A histidine on one of the target's helices sits amid the binding site, with nonpolar side chains to one side and a polar loop to the other. The target is an OmpR/PhoB-type domain-containing protein, and the binder is an 81-residue helical minibinder. All structures and outcomes here are computed predictions, plausible but untested by experiment.

Target sequence: MLAAGCSTDNQTPKALNFVYSKALVNDIKKLVTAEVRHFDACDTLANMACDFSTTEAVFIEVNAPETVNDSLELLKHIRTINQAACIYILVTHNKSFNGIHHYLAGADHCIKLPVDPQEKQALLLRTFAESHWATTTHLTLDRTRLLLCSASQKIEISYTEMIIIDALIQAPQHVLSQDSIAKTLDPNIVFYDPRALEKTISRLRTKIKKAYHLELIFSVRTFGYRLRRGTIAQ

Starting binder: MSEEEREKGRRHAEILVLDDYPPDDEEAREILEELMEDPEFQAVLRALMEAQRTGDVDAQIDKGRRLERLFEERLRERENS

Folding the sequences together gives this model.
Amino acid sequence: MLAAGCSTDNQTPKALNFVYSKALVNDIKKLVTAEVRHFDACDTLANMACDFSTTEAVFIEVNAPETVNDSLELLKHIRTINQAACIYILVTHNKSFNGIHHYLAGADHCIKLPVDPQEKQALLLRTFAESHWATTTHLTLDRTRLLLCSASQKIEISYTEMIIIDALIQAPQHVLSQDSIAKTLDPNIVFYDPRALEKTISRLRTKIKKAYHLELIFSVRTFGYRLRRGTIAQ
Amino acid sequence: MSEEEREKGRRHAEILVLDDYPPDDEEAREILEELMEDPEFQAVLRALMEAQRTGDVDAQIDKGRRLERLFEERLRERENS
């Protein structure tokens, strides 16, 4: 019953696909040139015989509220082995969903897929194109000179901006709430102006995007911020 | 729970359970107000805030998911009444 080619391939695939539907598998295959190995999303971690350590990308479908916890456990497991892979959470149900827990567990992109096929394809393409898997850039944070440097140029950042970037670098999975960032900026803080912090980060994001043509810092809506994985060398 | 601690906790809960609801969804807000008086919800919320304070990411996820489930259960109970 098993296709011999699927189970006997000697090459390690660069991307893994944990989805429920064949249609979504095909959508993902159209976007990527790397070989994608498919797993049934119902597989237990103990039964998965795959090497996560060399995986570059992982796609995980959440097709019902009941599968959220399974997706989180898989994601956490992968992150105990592989901190570099780009992990996409693809939500295909129409109930409410927020990505906060998945980002905390180490996801890089959490998107709700629309039902319309052309809108879905456009969103998948945009998400893939923006990801650190599709677009590799290396920056260096110079904490002493207050610079954010690439191979070919450097930009000045403020002390506050350096502290924000450094806090995101040090955070588990590079995700911090607004409150956590504010406390890092002033450990004695009791009250802060969230609008001022938002403005500071917005200006920083704009400066980086103008210089390096990428999003280094992503908003986690209503919660806080996260850092583009694998971009800042230490 | 002090007034300051309660207000901060309410904001955490709103972020987790109301983010994907329209701001004028009165039923969702009523459910949250009821849950803020529920001892089980209060205990989970307090644990979440402690986990966030100590950087315990696994606990943050676990407690946050429990808050979401409590909200969904209460919503489901209203739909069945």

Each trial alters the current lead, the best design so far. Changed residues always belong to the binder, and the partners they touch belong to the target.

## Trial 1

Q: In binder helix 4, Ile61 rests against His101, Leu104 and Ala105, while Glu68 hydrogen-bonds to Asn98 and His101. What follows from changing isoleucine 61 to leucine and glutamate 68 to proline?

A: A large predicted loss, with no reliable placement of the binder. Proline cannot make glutamate's hydrogen bonds and may distort the helix, though leucine's different branching could also contribute.

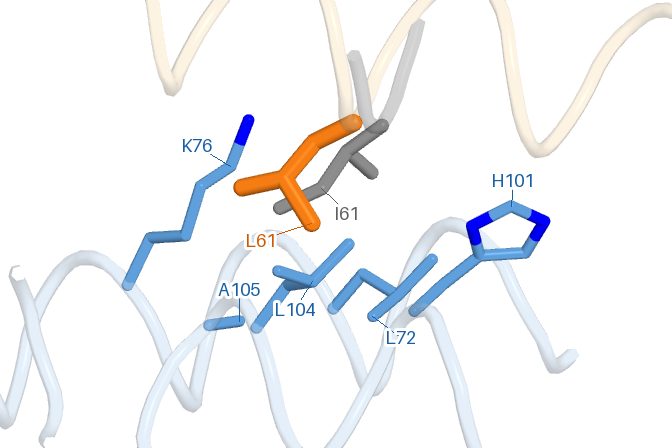
Isoleucine 61 to leucine near target His101, Leu104 and Ala105, with the old side chain gray, the new one orange and target residues blue. The close-ups each come from a single predicted structure, whose polar contacts are dashed; the description keeps to bonds found in a majority of the models.

## Trial 2

Q: In helix 1, Ile15 and Asp19 both touch Thr222, the aspartate adding a hydrogen bond. What if we change isoleucine 15 to tyrosine and aspartate 19 to leucine?

A: Predicted affinity falls, and the binding arrangement becomes uncertain. Tyrosine may crowd the target loop, or leucine may suit its polar surroundings poorly.

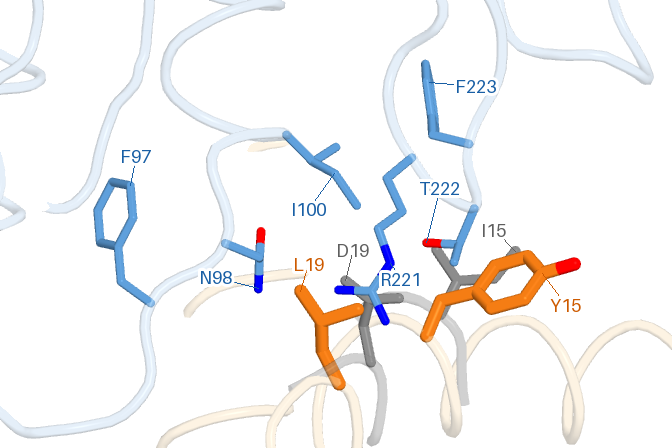
Isoleucine 15 to tyrosine and aspartate 19 to leucine, beside target Arg221, Thr222 and Phe223.

## Trial 3

Q: Ile15 meets Thr222, and Ile61 covers the patch around Leu104. How does the binder respond to isoleucine 15 to aspartate and isoleucine 61 to aspartate?

A: The pair is predicted to weaken binding greatly. No dependable complex emerges, probably because burying a charge where a hydrocarbon sat means stripping away its water with little in return.

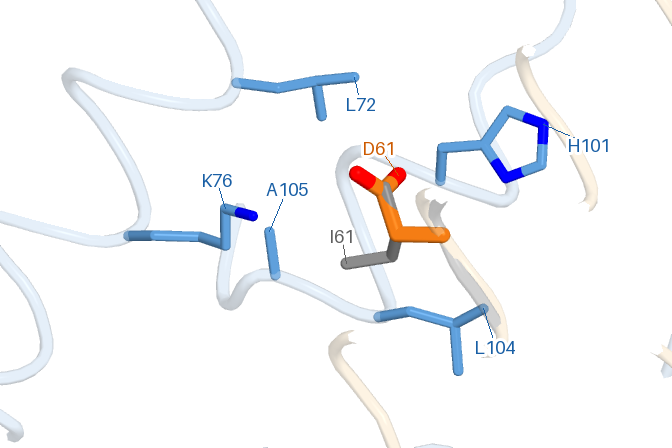
Isoleucine 61 to aspartate, facing target His101, Leu104 and Ala105.

## Trial 4

Q: Val57, in helix 4, contacts Leu104 and Pro172, and Glu68 bonds to Asn98 and His101. What comes of valine 57 to isoleucine with glutamate 68 to lysine?

A: Predicted affinity drops sharply, leaving the binder's position unresolved. Lysine reverses the charge and cannot accept hydrogen bonds as glutamate does, a plausible cause, although the added bulk at 57 is not tested alone.

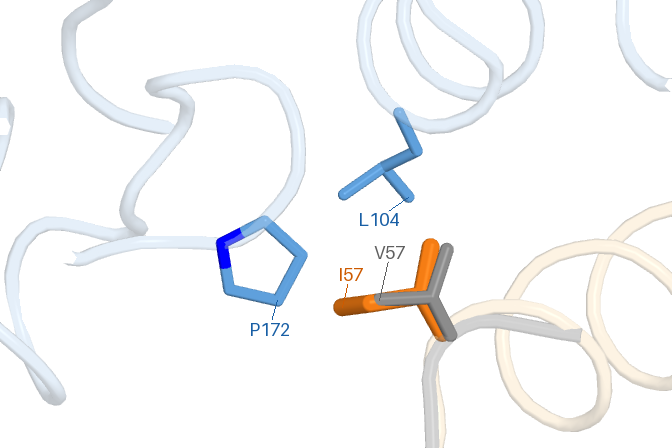
Valine 57 to isoleucine, next to target Leu104 and Pro172.

## Trial 5

Q: His12 in helix 1 grazes Asp179, and Tyr21 in the following loop leans on Ser96. What do histidine 12 to arginine and tyrosine 21 to serine do?

A: They bring a large predicted loss and no trustworthy pose. Serine may be too small to replace the ring's contact, or the long arginine may be hard to accommodate.

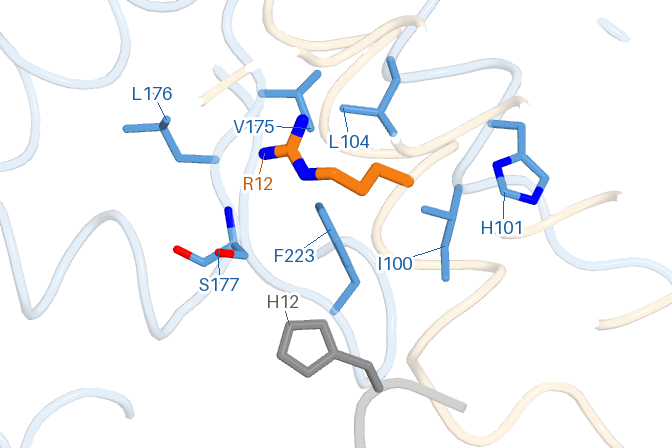
Histidine 12 to arginine, with target Ile100, Leu176, Ser177 and Phe223.

## Trial 6

Q: Ile61 and Glu68 both engage His101, one by packing and one by hydrogen bonding. What happens with isoleucine 61 to glutamate and glutamate 68 to alanine?

A: Binding is predicted to be much weaker, and the new contacts cannot be read reliably. A charge on the nonpolar patch and the removal of a hydrogen-bonding group could each be costly.

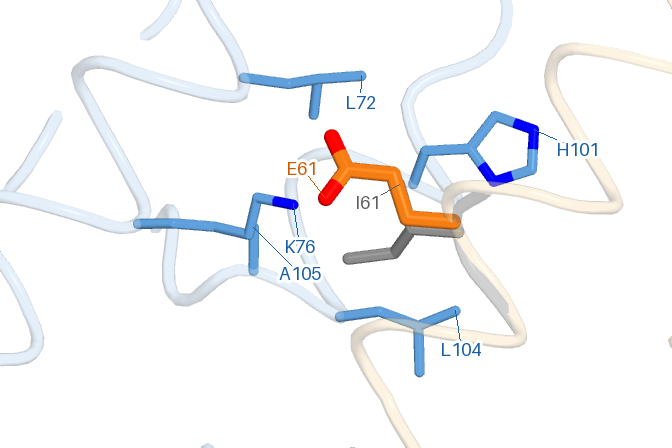
Isoleucine 61 to glutamate, among target Lys76, His101 and Leu104.

## Trial 7

Q: The binder's loop residue Asp20 touches Ser96, hydrogen-bonds to the Phe97 backbone and forms a salt bridge with Lys112. Gly64 in helix 4 just reaches His101. How do aspartate 20 to glutamate and glycine 64 to leucine fare?

A: Predicted affinity falls steeply, with no settled pose. Glutamate keeps the charge but may overreach its partners, while leucine may need room that the target's His101 occupies.

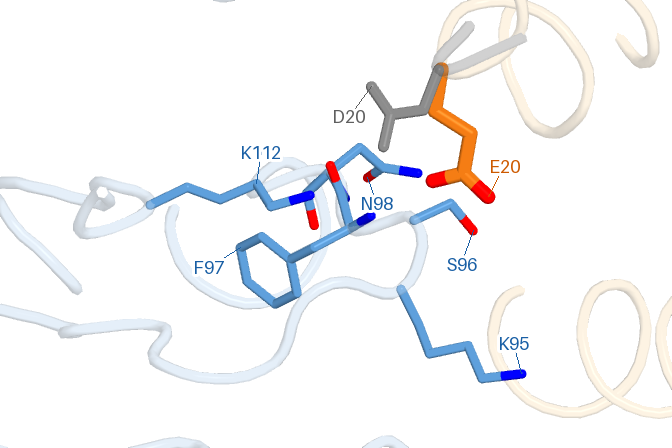
Aspartate 20 to glutamate, by target Ser96, Phe97 and Lys112.

## Trial 8

Q: Glu3, at the start of helix 1, has no lasting contact with the target. What is the effect of glutamate 3 to proline?

A: The predicted loss is large, and the binder can no longer be placed with confidence. The contacts do not explain this, and proline is often tolerated in a helix's first turn.

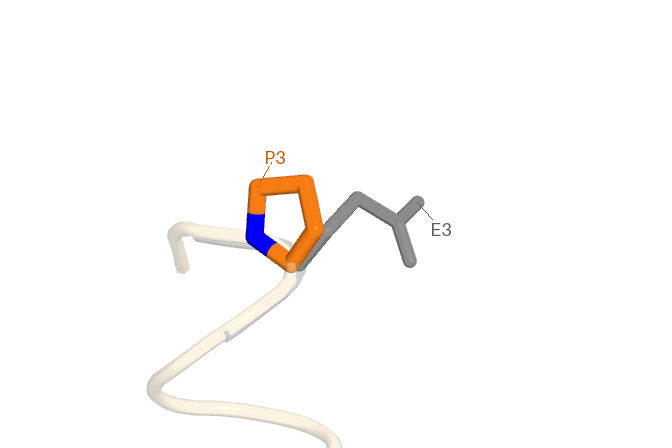
Glutamate 3 to proline, with no target residue near enough to draw.

## Trial 9

Q: Asp19 touches and hydrogen-bonds to Thr222, while Arg46 in helix 3 has no regular partner. What results from aspartate 19 to serine and arginine 46 to leucine?

A: A large predicted gain makes this the current lead. Ser19 stays against Thr222 and gains a backbone hydrogen bond with Arg221, and binder Leu16 now meets Ile100. Leu46 remains out of steady contact. A small, neutral residue at 19 may let the helix settle better, but the two changes share the credit.

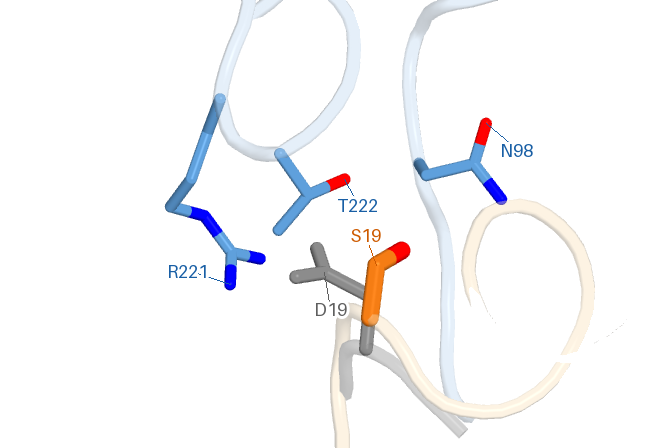
Aspartate 19 to serine, with target Asn98, Arg221 and Thr222.

## Trial 10

Q: Gly55, in the loop before helix 4, makes no consistent contact, and Val57 lies against Leu104. What about glycine 55 to leucine with valine 57 to threonine?

A: Predicted affinity rises, and both changes join the current lead. Leu55 nestles against Pro172 and Leu176, while Thr57 only brushes Leu104 and Pro172. Binder Gln52 gains a hydrogen bond to Ser177, and binder Gln60 reaches Leu104. The newly covered nonpolar surface is a likely reason.

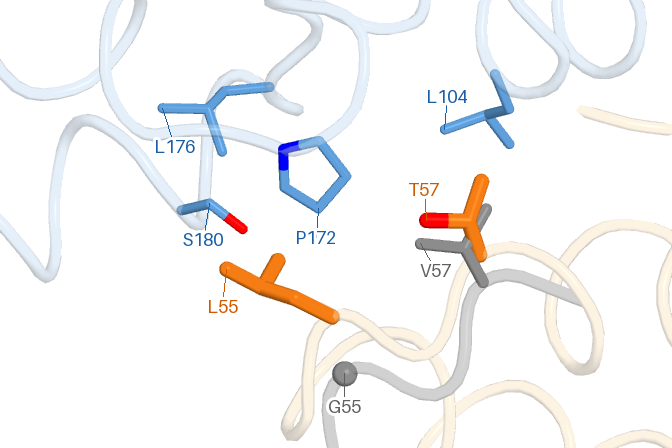
Glycine 55 to leucine and valine 57 to threonine, near target Leu104, Pro172 and Leu176.

## Trial 11

Q: Ser2, at the binder's amino end, has no stable target contact. What does serine 2 to threonine do?

A: Predicted affinity is essentially unchanged, so the current lead stays. Thr2 finds no partner either, and binder Leu16 loses its contact with His101 at no apparent cost.

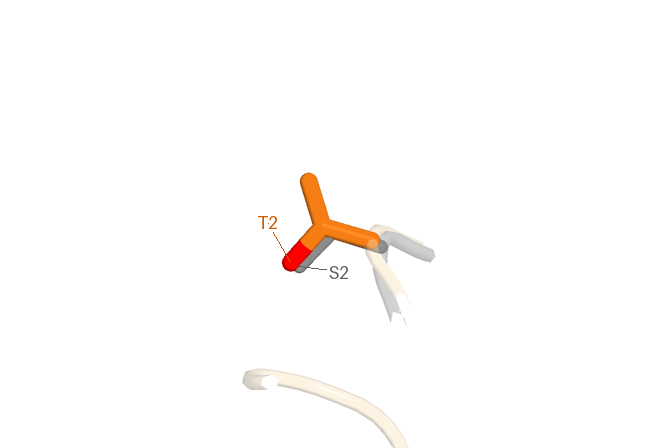
Serine 2 to threonine, with no target residue within drawing range.

## Trial 12

Q: Ile61 now touches Lys76 as well as His101, Leu104 and Ala105, and Gly64 skims His101. What follows from isoleucine 61 to glutamate and glycine 64 to lysine?

A: A large predicted loss, without a credible pose. Any attraction between Glu61 and the target's Lys76 seems insufficient to offset lost packing or a long, charged side chain at 64.

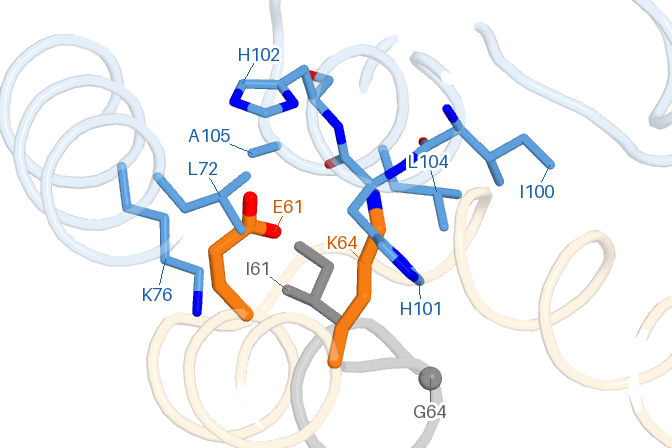
Isoleucine 61 to glutamate and glycine 64 to lysine, opposite target Lys76, His101 and Leu104.

## Trial 13

Q: Ser19 has its backbone hydrogen bond with Arg221 and touches Thr222, while Gln60 in helix 4 rests on Leu104. How do serine 19 to glutamate and glutamine 60 to tyrosine compare?

A: They are predicted to weaken binding. Glu19 trades serine's contacts for a salt bridge with Arg221, Tyr60 touches Leu104 and Phe223, and binder Leu16 leaves His101. The new contacts may not repay the cost of fitting in two larger side chains.

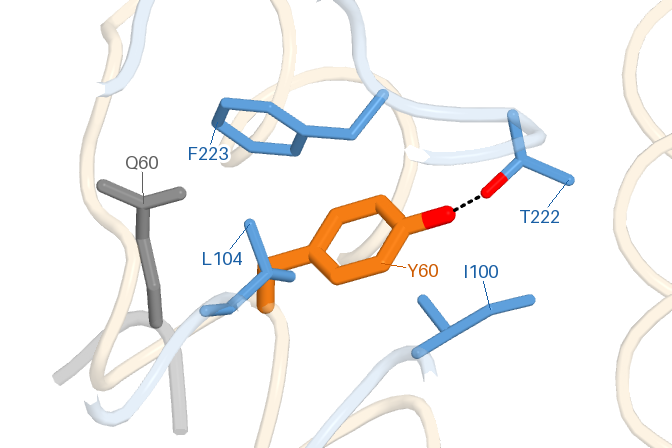
Glutamine 60 to tyrosine, with target Ile100, Leu104 and Phe223.

## Trial 14

Q: With Gln60 against Leu104, what does glutamine 60 to phenylalanine do alone?

A: Predicted affinity falls a long way, and the pose becomes uncertain. A rigid ring may fit less well than flexible glutamine, though the contacts do not explain why the tyrosine variant loses less.

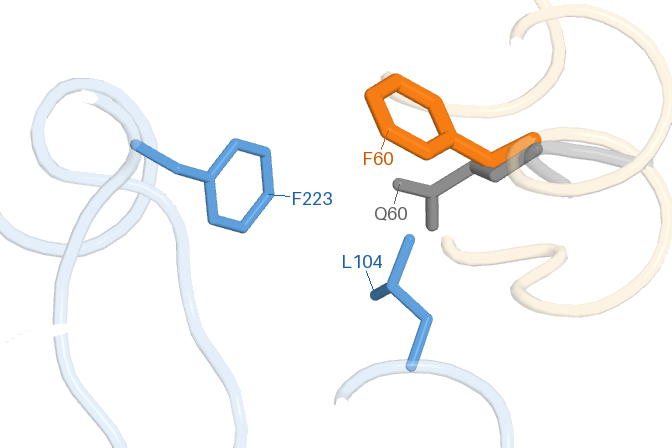
Glutamine 60 to phenylalanine, beside target Leu104 and Phe223.

## Trial 15

Q: Asp20 now pairs with both Lys112 and Arg221, touches Ser96 and Phe97, and bonds to the Phe97 backbone. What happens on changing aspartate 20 to histidine?

A: This change alone gives a large predicted loss. His20 holds no steady contact, binder Leu16 loses Asn98 and His101, and binder Tyr21 loses Ser96. A compact negative group between two positive partners appears to anchor this whole stretch.

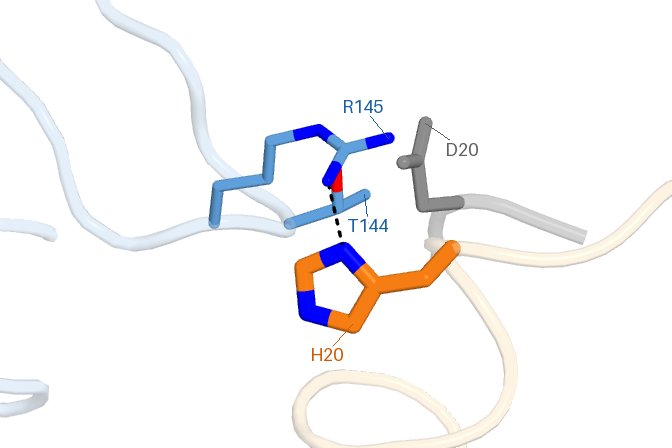
Aspartate 20 to histidine, with the old binder overlaid on the new pose near target Thr144 and Arg145.

## Trial 16

Q: Leu48 in helix 3 has no persistent contact with the target. What comes of leucine 48 to tyrosine?

A: It is predicted to strengthen binding and enters the current lead. Tyr48 lightly touches Phe223, while binder Leu16 loses its packing against His101. The larger ring may help fill the interface's edge, but so faint a contact hardly explains the gain.

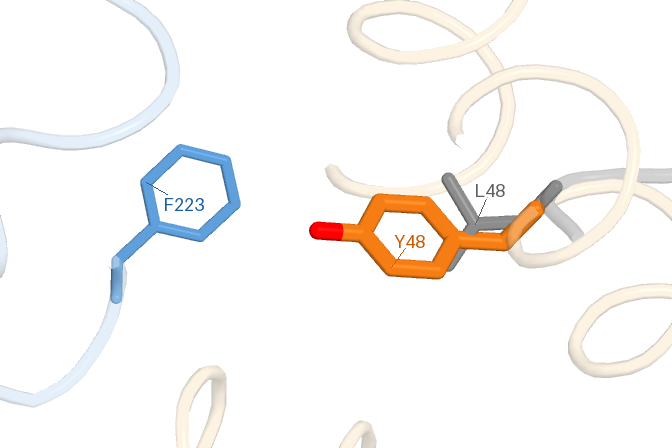
Leucine 48 to tyrosine, near target Phe223.

## Trial 17

Q: Arg11 in helix 1 forms a salt bridge with Asp179, and Asp20 bridges Lys112 and Arg221. What do arginine 11 to proline and aspartate 20 to glycine bring?

A: A large predicted loss, with the binder shifting position. Pro11 has no regular partner, and Gly20 only grazes Ser96 and Asn98. Binder Arg10 takes over Asp179, and binder Val17 picks up Asn98 and Thr222 as binder Ile15 and Leu16 lose their contacts. Losing the aspartate and straining the helix probably both matter.

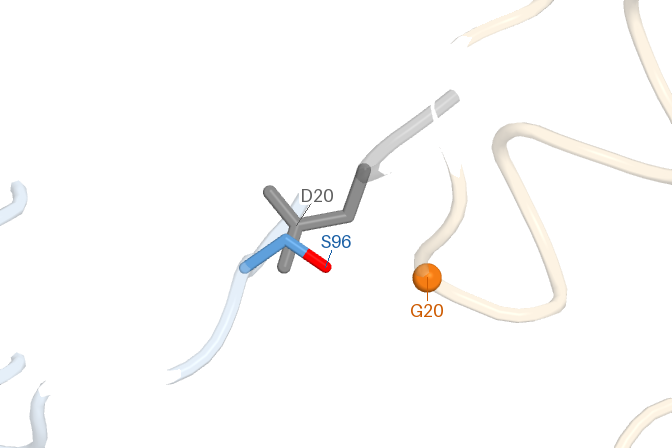
Aspartate 20 to glycine, with the old binder overlaid on the new pose beside target Ser96.

## Trial 18

Q: Thr57 sits against Leu104 in the current lead. What is the effect of threonine 57 to valine, which restores the starting residue?

A: Predicted affinity holds about level, and the current lead keeps threonine. Val57 touches Leu104 and Pro172. These similarly shaped residues seem interchangeable, which suggests that Leu55 drives the predicted gain in trial 10.

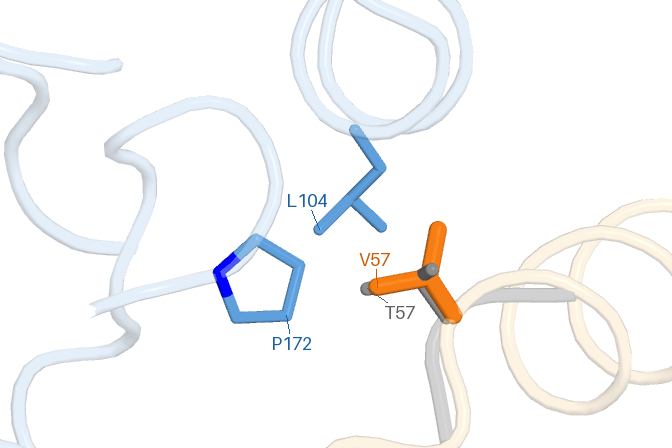
Threonine 57 to valine, alongside target Leu104 and Pro172.

## What the target wants

The best design comes from trial 16 and shows a large predicted gain over the start. It carries aspartate 19 to serine, arginine 46 to leucine, leucine 48 to tyrosine, glycine 55 to leucine and valine 57 to threonine, and its interface is modelled with confidence.

Final binder: MSEEEREKGRRHAEILVLSDYPPDDEEAREILEELMEDPEFQAVLLAYMEAQRTLDTDAQIDKGRRLERLFEERLRERENS

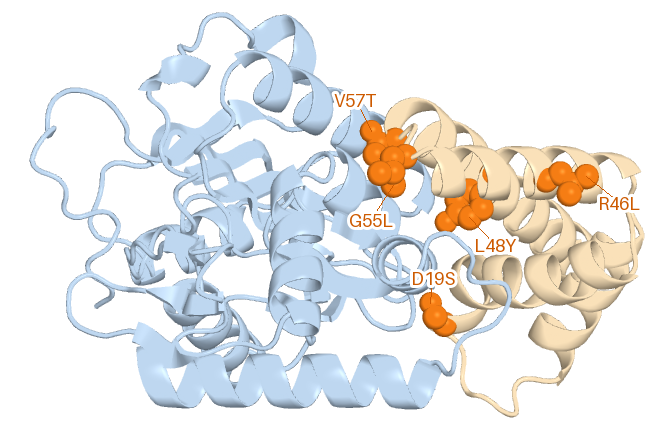
The final complex, with the target pale blue, the binder pale orange and side chains that differ from the start as orange spheres.

The predictions favor an aspartate at binder position 20, linking the target's Lys112, Arg221 and Phe97 backbone. Nearby, they favor a small, neutral residue at 19, with binder Ile15 against Thr222 and Phe223, Tyr21 against Ser96, and Arg11 and His12 engaging Asp179, although these preferences rest on paired changes.

Along binder helix 4, again judging from pairs, they favor nonpolar Ile61 over His101 and Leu104, glycine at 64, and Glu68 bonding to Asn98 and His101. Binder Arg65, never varied, bonds to Asn69, and either valine or threonine serves at 57. Leucine at 55, covering Pro172 and Leu176, and tyrosine at 48, near Phe223, extend the interface.

The predictions argue against replacing binder Asp20, putting a negative charge at 61, adding bulk at 64 or an aromatic ring at 60, and introducing proline into helix 1 or 4.